# Substitutions in a nanobody directed at a Gallibacterium gp18 domain protein

The target is the cyanophage baseplate Pam3 plug gp18 domain-containing protein from Gallibacterium.

Target sequence: MAIYSIPLKATPNQELIVNLGNQNIGITLITRNNNSLYISVTADSETIINNRICRANQPLIDAQYKPINGELMIVDKLGDADPVWQDLNSRYILYWIDKDEF

Starting nanobody, numbered sequentially along the chain: QVQLQESGGGLVQAGGSLRLSCTASGRSISDYDVGWFRQAPGKDREFVAAIMVGGILTDNAGSVKGRFTISRDNAKNTVYLQMNSLKPEDTAVYYCAAGDVTEARSLSEYDYWGQGTQVTVSS

Predicted structure:
């Protein structure tokens, strides 16, 4: 109910849709030339964020006014380093936190 | 394969405090999401609290929010449940559990379980 993990693949680019917070949450992850990971998020096909750089251990959306019923966070199991695609779903875990938890 | 052992249970008067410990062996506790669950006599096992990998995200059941705090100490390979302002209705066997969970409150998602420790709160 409150915290859910979202399985990822360790690939440079991926796109997935998961049902969370009673919405269809679209997630696109893209790696750029500097090996930095960027995220785009939709909720029921509405754009929530577009091509935002991923920083570990902090909210990825960070906007209470947007029409999304939760928050996303990538947690670094080992420290405070920003995520790289090679370590997705091992060192770096993507979580969803229901809005009710805030 | 990880093995979990709870400790710190006992008898305490209402309003008192206890700290439960869940110590892992075989593998590092830092690899797992960890939950505390409890079971009163004649009742189903229920969620109490969870701490996710990395130690940043925690979840507490509504009935214990503000009274119980889950934390981890990876150097001691241990997860703690600090229980304050204890009530008679907190009386139960407390179990620690570990796994790679999709849903932190779902007991079926946890693969490894301890034997449990009894907590009794007298009125």
């Amino acid at each position: 109910m409150a915290i859910y993990s979202i399985p990822l693949k360790a690939t440079p680019n991926q796109e997935l849709i998961v049902n969370l917070g009673n919405q269809n949450i679209g997630i696109t992850l893209i790696t750029r030339n500097n090996n930095s990971l960027y995220i785009s998020v939709t909720a029921d096909s509405e754009t929530i964020i577009n091509n935002r750089i991923c920083r570990a251990n902090q909210p990825l959306i960070d906007a209470q006014y947007k029409p999304i019923n939760g928050e996303l966070m990538i947690v670094d199991k080992l420290g405070d380093a920003d995520p790289v695609w090679q370590d997705l779903n091992s060192r770096y875990i993507l979580y969803w936190i229901d809005k009710d938890e805030f | 394969q990880v093995q979990l052992q709870e400790s710190g249970g006992g008898l305490v008067q209402a309003g008192g405090s206890l700290r439960l410990s869940c110590t892992a062996s075989g593998r590092s506790i830092s690899d797992y999401d960890v939950g505390w669950f409890r079971q009163a006599p004649g009742k189903d096992r229920e969620f109490v609290a969870a701490i996710m990998v990395g130690g940043i995200l925690t979840d507490n059941a509504g009935s214990v929010k503000g009274r119980f705090t889950i934390s981890r100490d990876n150097a001691k390979n241990t997860v703690y449940l600090q229980m304050n302002s204890l009530k008679p209705e907190d009386t139960a066997v407390y179990y620690c559990a570990a796994g790679d969970v999709t849903e932190a409150r779902s007991l079926s998602e946890y693969d490894y379980w301890g034997q449990g420790t009894q907590v009794t709160v007298s009125s």

All structures, and all judgments of whether a substitution strengthens, weakens or maintains binding, are computed rather than measured.

## 1. Position 101

The first design substitutes V to P at position 101, in the nanobody's CDR3, and ranks higher than the starting sequence. Both residues make a backbone hydrogen bond to target S5, so the contacts do not explain the gain. Proline restricts backbone rotation and may hold the loop nearer its bound shape. This design becomes the incumbent, the best so far and the basis for further substitutions.

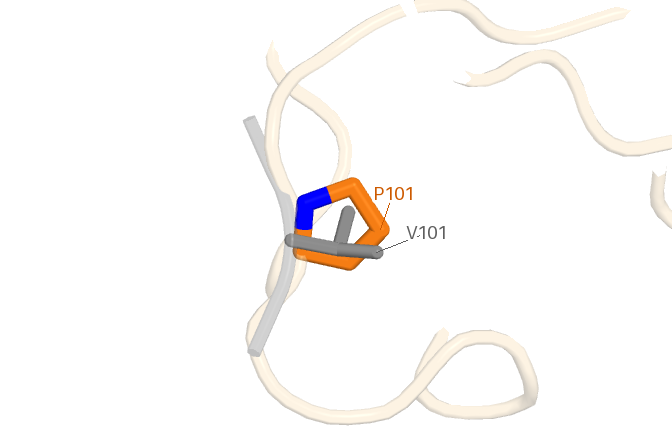
V to P at position 101, with the old side chain gray and the new one orange; target residues, blue in the close-ups, are too distant to appear here. Each close-up shows one of several predicted models, with close polar atoms joined by dashes; some don't hold up in repeat predictions, and the text doesn't count them.

## 2. Position 102

Substituting T to P at position 102, the next CDR3 residue, leaves the ranking about level. The hydrogen bond between this residue's backbone and that of target S5 persists. Proline cannot donate a backbone hydrogen bond, which suggests that the nanobody supplies the carbonyl. The incumbent keeps T102.

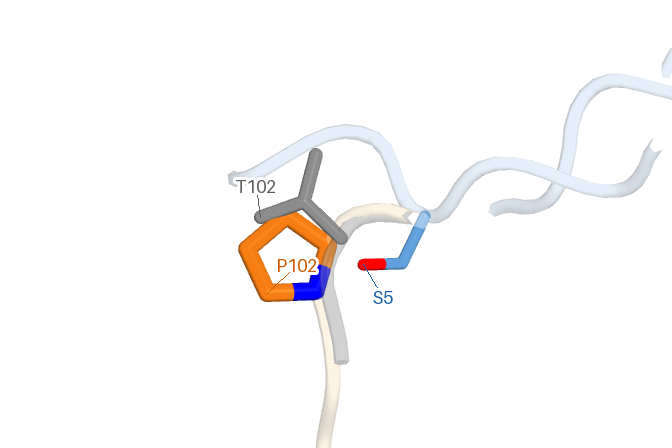
T to P at position 102, beside target S5.

## 3. Positions 31 and 57

This design combines D to F at position 31, in CDR1, with L to F at position 57, in CDR2, and scores far below the incumbent. Beforehand, D31 only grazes target K77, whereas L57 rests on a hydrophobic patch formed by target M73, Y95 and I97. The variant cannot be placed reliably on the target. Disturbing that patch is the likelier cause, though this pair alone cannot establish it.

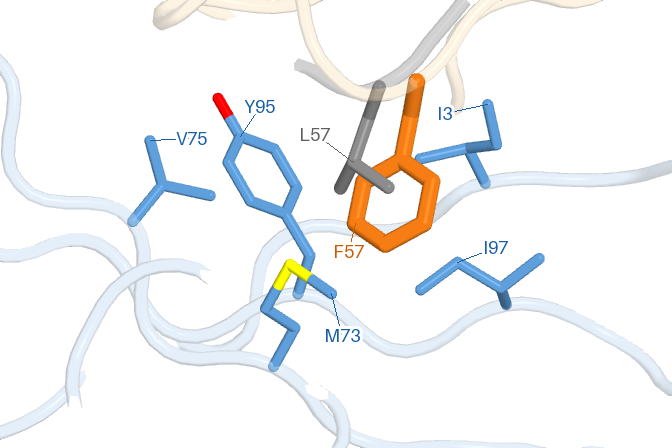
L to F at position 57, with target I3, M73, V75, Y95 and I97.

## 4. Positions 102 and 103

With T to Y at position 102 and E to Q at position 103, the nanobody is a better predicted binder. Y102 keeps the backbone bond to target S5 and adds packing against target Y4. Q103 lies against Y4 as the glutamate does, but without the negative charge. The aromatic contact, the neutral amide or both could account for the gain. Both substitutions join P101 in the incumbent.

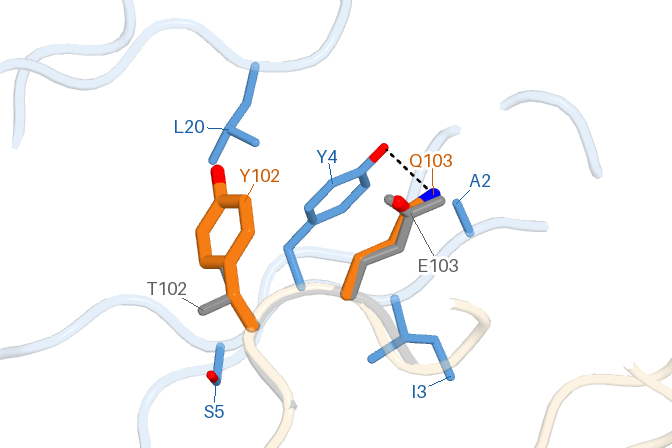
T to Y at position 102 and E to Q at position 103, near target A2, I3, Y4, S5 and L20.

## 5. Position 31

A design carrying D to E at position 31 scores on a par with the incumbent. Glutamate extends the same charge by one methylene group, yet it too only brushes target K77. The added reach apparently creates no useful ion pair, and D31 stays.

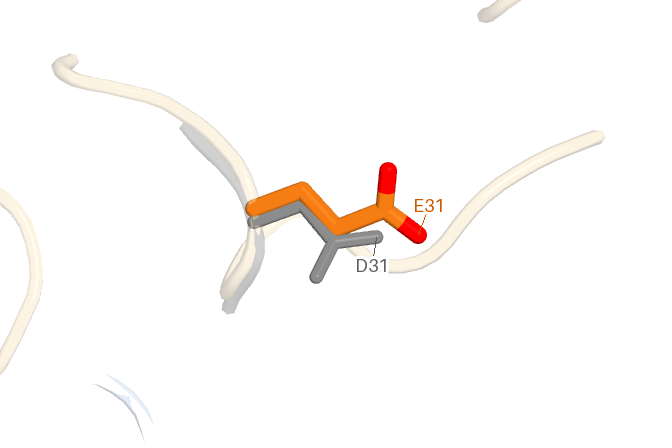
D to E at position 31, with no target residue near enough to show.

## 6. Positions 53, 54 and 104

Together, V to I at position 53, G to D at position 54 and A to F at position 104 rank far lower than the incumbent. In the incumbent's CDR2, V53 nestles among target V75, K77, I93 and Y95, and G54 skims target V75 and D76. In CDR3, A104 pairs its backbone with target I3. The variant yields no trustworthy bound structure. All three substitutions add bulk, so crowding is plausible, but none can be singled out.

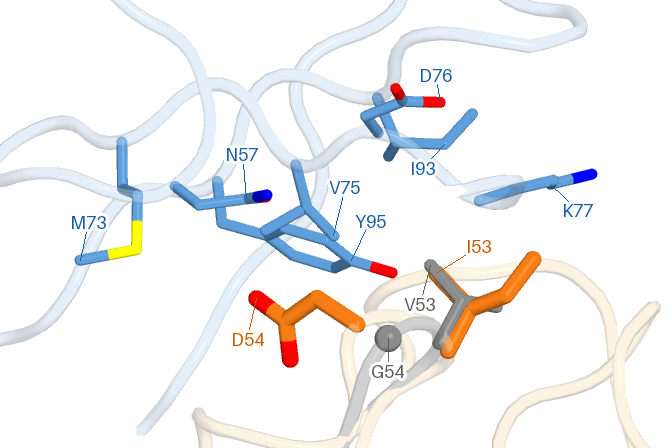
V to I at position 53 and G to D at position 54, overlaid on the incumbent's pose near target V75, D76, K77, I93 and Y95.

## 7. Positions 31 and 59

Pairing D to R at position 31 with D to Y at position 59 gives a design that is inferior by the score. R31 loses the faint contact with target K77, perhaps because both are positive. In CDR2, Y59 trades packing on target I3 for contacts with target A2 and E101, including a hydrogen bond to the latter. Elsewhere, nanobody R105 gains a backbone bond with target S5, and nanobody S106 meets target Y4. These new contacts do not translate into a better prediction, and neither substitution is kept.

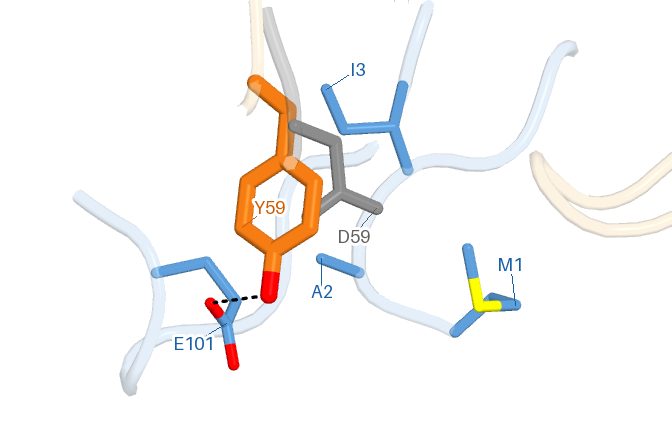
D to Y at position 59, with target M1, A2, I3 and E101.

## 8. Position 102

After substitution of Y to L at position 102, the nanobody is about as likely to bind, by the model. The backbone bond with target S5 remains, while the side chain packs against target P7 instead of Y4. Nanobody A104 also gains packing on target I3. One nonpolar contact seems able to replace another, so the aromatic ring looks dispensable. The incumbent retains Y102.

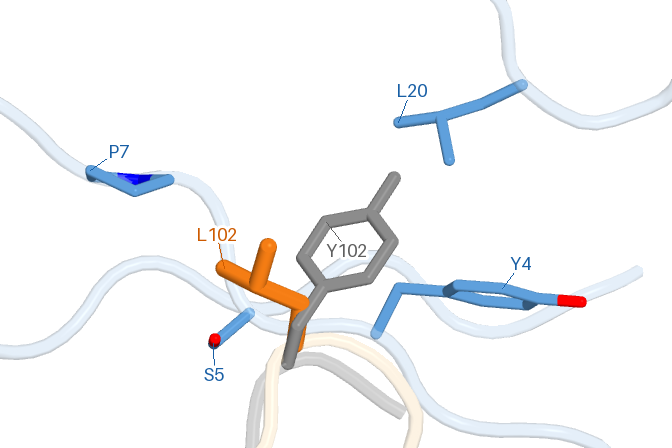
Y to L at position 102, among target Y4, S5, P7 and L20.

## 9. Positions 54 and 102

The combination of G to F at position 54 and Y to F at position 102 is a far poorer predicted binder. No dependable complex emerges, so its contacts cannot be read. Phenylalanine at 102 removes only a hydroxyl from the ring that meets target Y4, at a position that already accepts leucine. Suspicion therefore falls on position 54, where a large ring may not fit beside target V75 and D76, or where the loop may need glycine's flexibility.

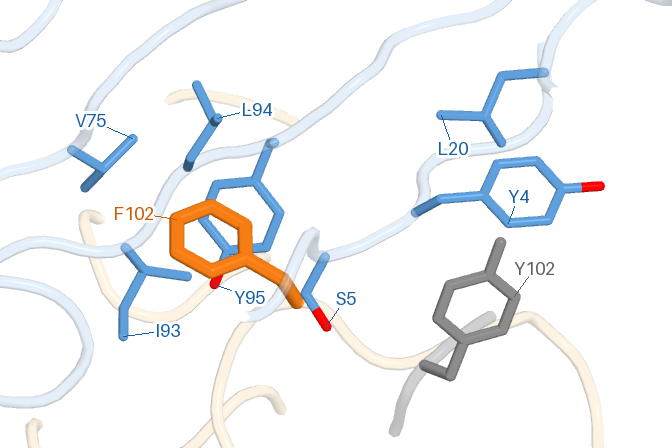
Y to F at position 102, overlaid on the incumbent's pose, with target residues including Y4, S5 and L20.

## 10. Position 57

On its own, L to F at position 57 ranks far lower than the incumbent. The ring keeps contact with target M73 but leaves target Y95 and I97 for target N57 and V75. Nanobody Y102 gains a hydrogen bond to the backbone of target S90, which evidently does not compensate. Both leucine and phenylalanine are hydrophobic, so shape is the probable difficulty. This substitution could by itself explain the loss in design 3.

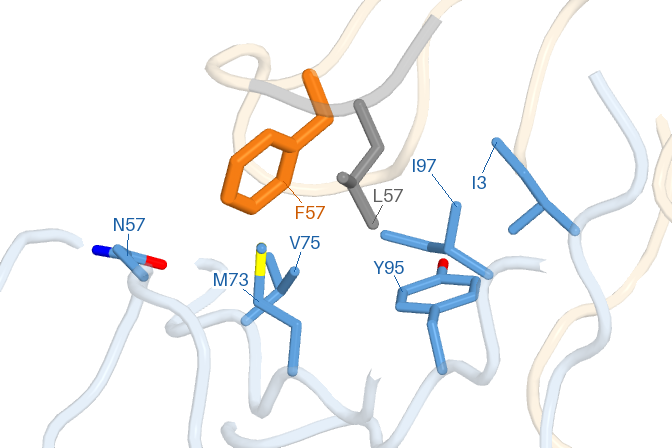
L to F at position 57, surrounded by target I3, N57, M73, V75, Y95 and I97.

## 11. Position 102

Substituting Y to R at position 102 produces a design roughly equal by the score. Like leucine, arginine keeps the backbone bond with target S5 and exchanges target Y4 for P7, presumably through its aliphatic stem. Tolerance of such different side chains suggests that this position contributes mainly through its backbone. The incumbent is unchanged.

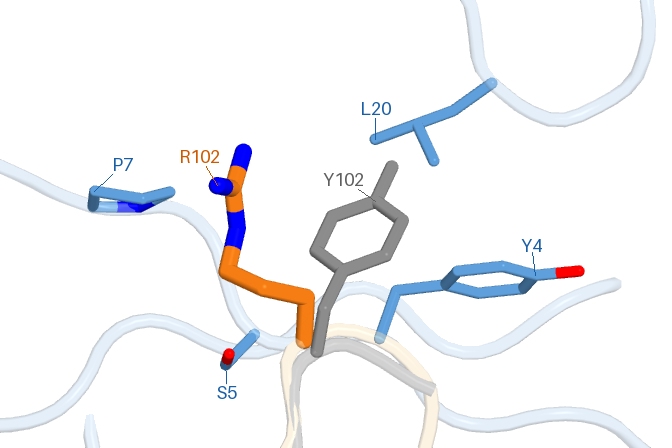
Y to R at position 102, alongside target Y4, S5, P7 and L20.

## 12. Positions 57 and 103

With L to W at position 57 and Q to V at position 103, the nanobody is far less likely to bind, by the model. The original residues touch separate surfaces, L57 meeting target M73, Y95 and I97, and Q103 meeting target Y4. The variant's placement is too uncertain to interpret. Given the result with phenylalanine, the still larger tryptophan is the stronger suspect, and the effect of valine remains unknown.

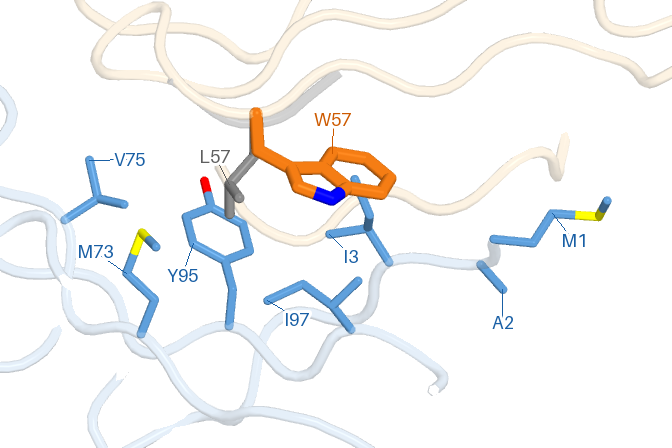
L to W at position 57, overlaid on the incumbent's pose near target I3, M73, V75, Y95 and I97.

## 13. Position 57

The single substitution L to W at position 57 scores far below the incumbent. Leucine's fit against target M73, Y95 and I97 gives way to no well-defined binding arrangement. Tryptophan is thus sufficient for a large loss without any change at position 103, probably because its rigid indole exceeds the space available.

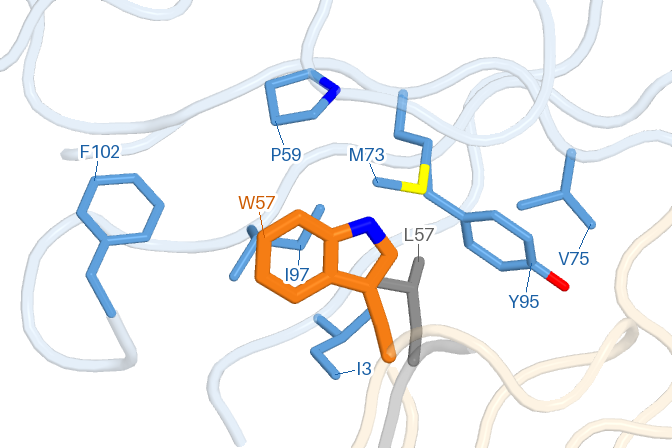
L to W at position 57, with target I3, P59, M73, V75, Y95, I97 and F102.

## 14. Position 57

A design with L to E at position 57 is markedly inferior by the score, and the model finds no convincing way to seat it. Glutamate is close to leucine in size, so bulk is an unlikely explanation. Burying a carboxylate against target M73, Y95 and I97 would strip away its water without supplying a countercharge. The site appears to select for nonpolar character as well as shape.

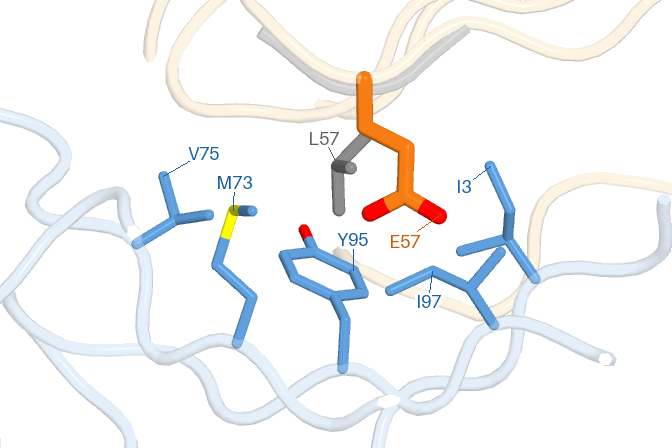
L to E at position 57, overlaid on the incumbent's pose beside target I3, M73, V75, Y95 and I97.

## 15. Positions 101, 102 and 103

This design makes three CDR3 substitutions, P to V at position 101, Y to L at position 102 and Q to E at position 103, and ranks far lower. The contacts change too little to explain it: both backbone bonds to target S5 survive, residue 103 still meets target Y4, and L102 moves to target P7. Because leucine alone is neutral in design 8, the loss probably reflects the return of V101, E103 or both, through greater loop flexibility or an unfavorable charge.

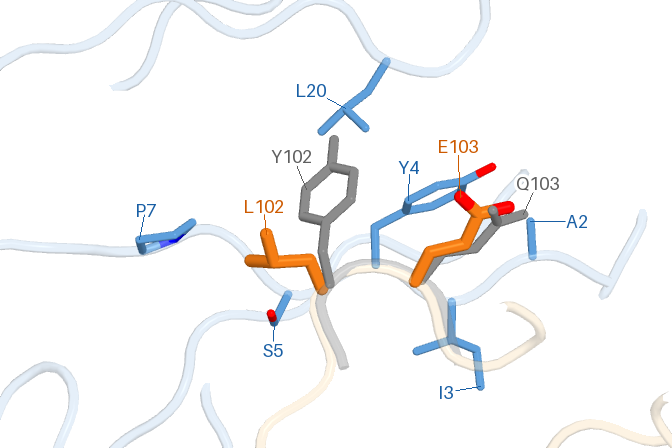
Y to L at position 102 and Q to E at position 103, near target I3, Y4, S5 and P7.

## 16. Positions 56 and 57

Combining I to Q at position 56 with L to W at position 57 yields a much poorer predicted binder. The nanobody shifts on the target. Q56 preserves isoleucine's contact with target N57, while W57 touches target I3, M73 and I97 but loses Y95. The shift may be the cost of accommodating the indole. Since tryptophan alone causes a large loss, little can be concluded about glutamine.

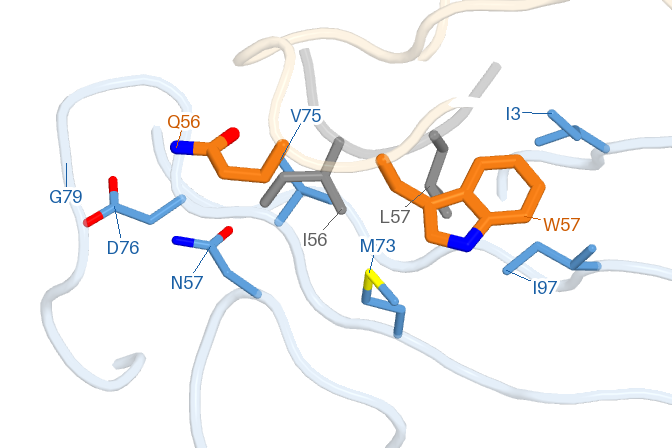
I to Q at position 56 and L to W at position 57, with target residues including I3, N57, M73 and I97.

## 17. Positions 57 and 102

The pair L to T at position 57 and Y to H at position 102 scores far below the incumbent. Its bound geometry is unresolved, so the fate of the contacts between residue 102 and target Y4 and S5 is unknown. That position has accepted varied side chains, which points to threonine as the likelier cause. Shorter and more polar than leucine, it may cover target M73, Y95 and I97 poorly.

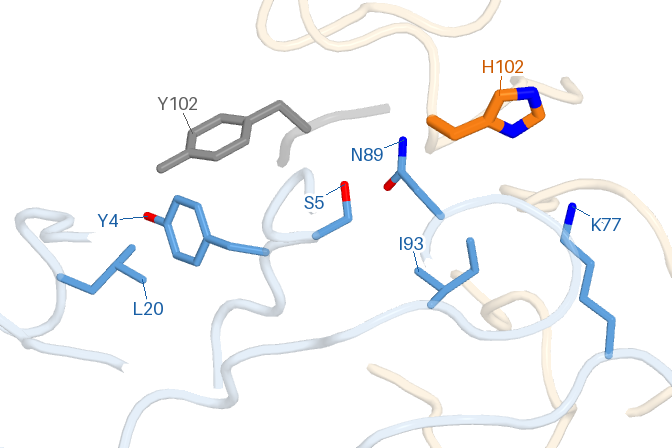
Y to H at position 102, overlaid on the incumbent's pose, with target residues including Y4, S5 and L20.

## 18. Position 53

Substituting V to F at position 53 makes the nanobody far less likely to bind, by the model. Phenylalanine retains contact with target K77, I93 and Y95, but loses V75 and reaches R91, while nanobody L57 picks up target V75. The ring seems to project beyond the niche that valine occupies, possibly unsettling the neighboring CDR2 packing. V53 stays.

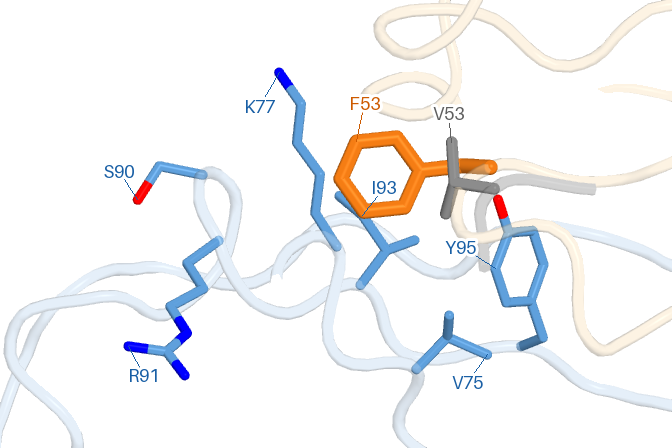
V to F at position 53, among target V75, K77, S90, R91, I93 and Y95.

## 19. Positions 104, 107 and 108

A design with A to S at position 104, L to Q at position 107 and S to G at position 108, all in CDR3, is superior by the score. S104 keeps alanine's backbone pairing with target I3, packs against that residue and adds a hydrogen bond to its backbone, as a small hydroxyl-bearing side chain is well suited to do. Positions 107 and 108 make no persistent target contact before or after. Serine offers the most visible explanation, although the other two may alter loop shape or solvent exposure. All three are carried forward.

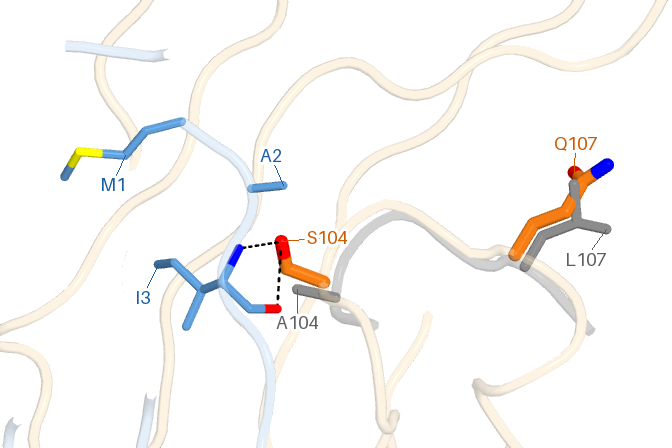
A to S at position 104 and L to Q at position 107, with target M1, A2 and I3.

## What the predictions favor

Design 19 is the best overall, ranking far higher than the starting nanobody with a confidently predicted interface. It differs from the start only in CDR3, through P101, Y102, Q103, S104, Q107 and G108.

Final sequence: QVQLQESGGGLVQAGGSLRLSCTASGRSISDYDVGWFRQAPGKDREFVAAIMVGGILTDNAGSVKGRFTISRDNAKNTVYLQMNSLKPEDTAVYYCAAGDPYQSRSQGEYDYWGQGTQVTVSS

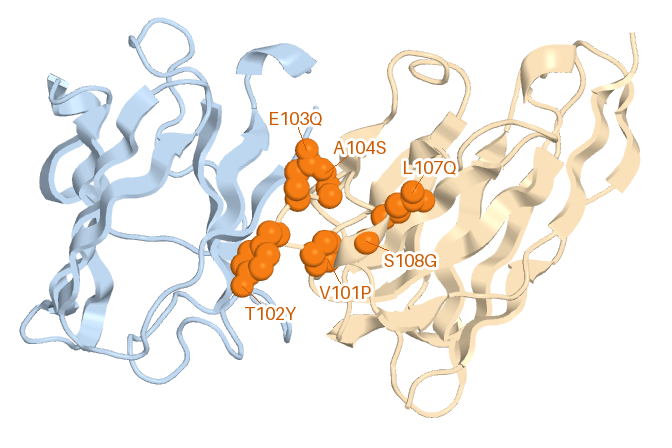
The whole final complex, with the target pale blue, the nanobody pale orange and the side chains that differ from the start as orange spheres.

The predictions favor a closely fitted hydrophobic CDR2 on the target's strands. Nanobody L57 covers target I3, M73, Y95 and I97, V53 meets target K77 and Y95, and M52 and I56 extend this surface. At its edges, nanobody D33 hydrogen-bonds to target Y95, and nanobody D59 to the backbone of target M1. D33 and M52 are never varied, so their importance rests on contacts alone.

In CDR3, the predictions favor backbone pairing with target I3 and S5. Proline is preferred to valine at position 101, while position 102 accepts diverse side chains. A neutral Q103, which hydrogen-bonds to target Y4 in the final model, and a small polar S104 both belong to improved designs, though neither is tested alone.

The substitutions to avoid, by the model, are aromatic or acidic residues at position 57 and phenylalanine at position 53. Evidence from combinations also argues against threonine at 57, replacing G54, and restoring V101 and E103 together. Predicted binding is best served by keeping CDR2's compact aliphatic side chains and refining CDR3 around its backbone hydrogen bonds.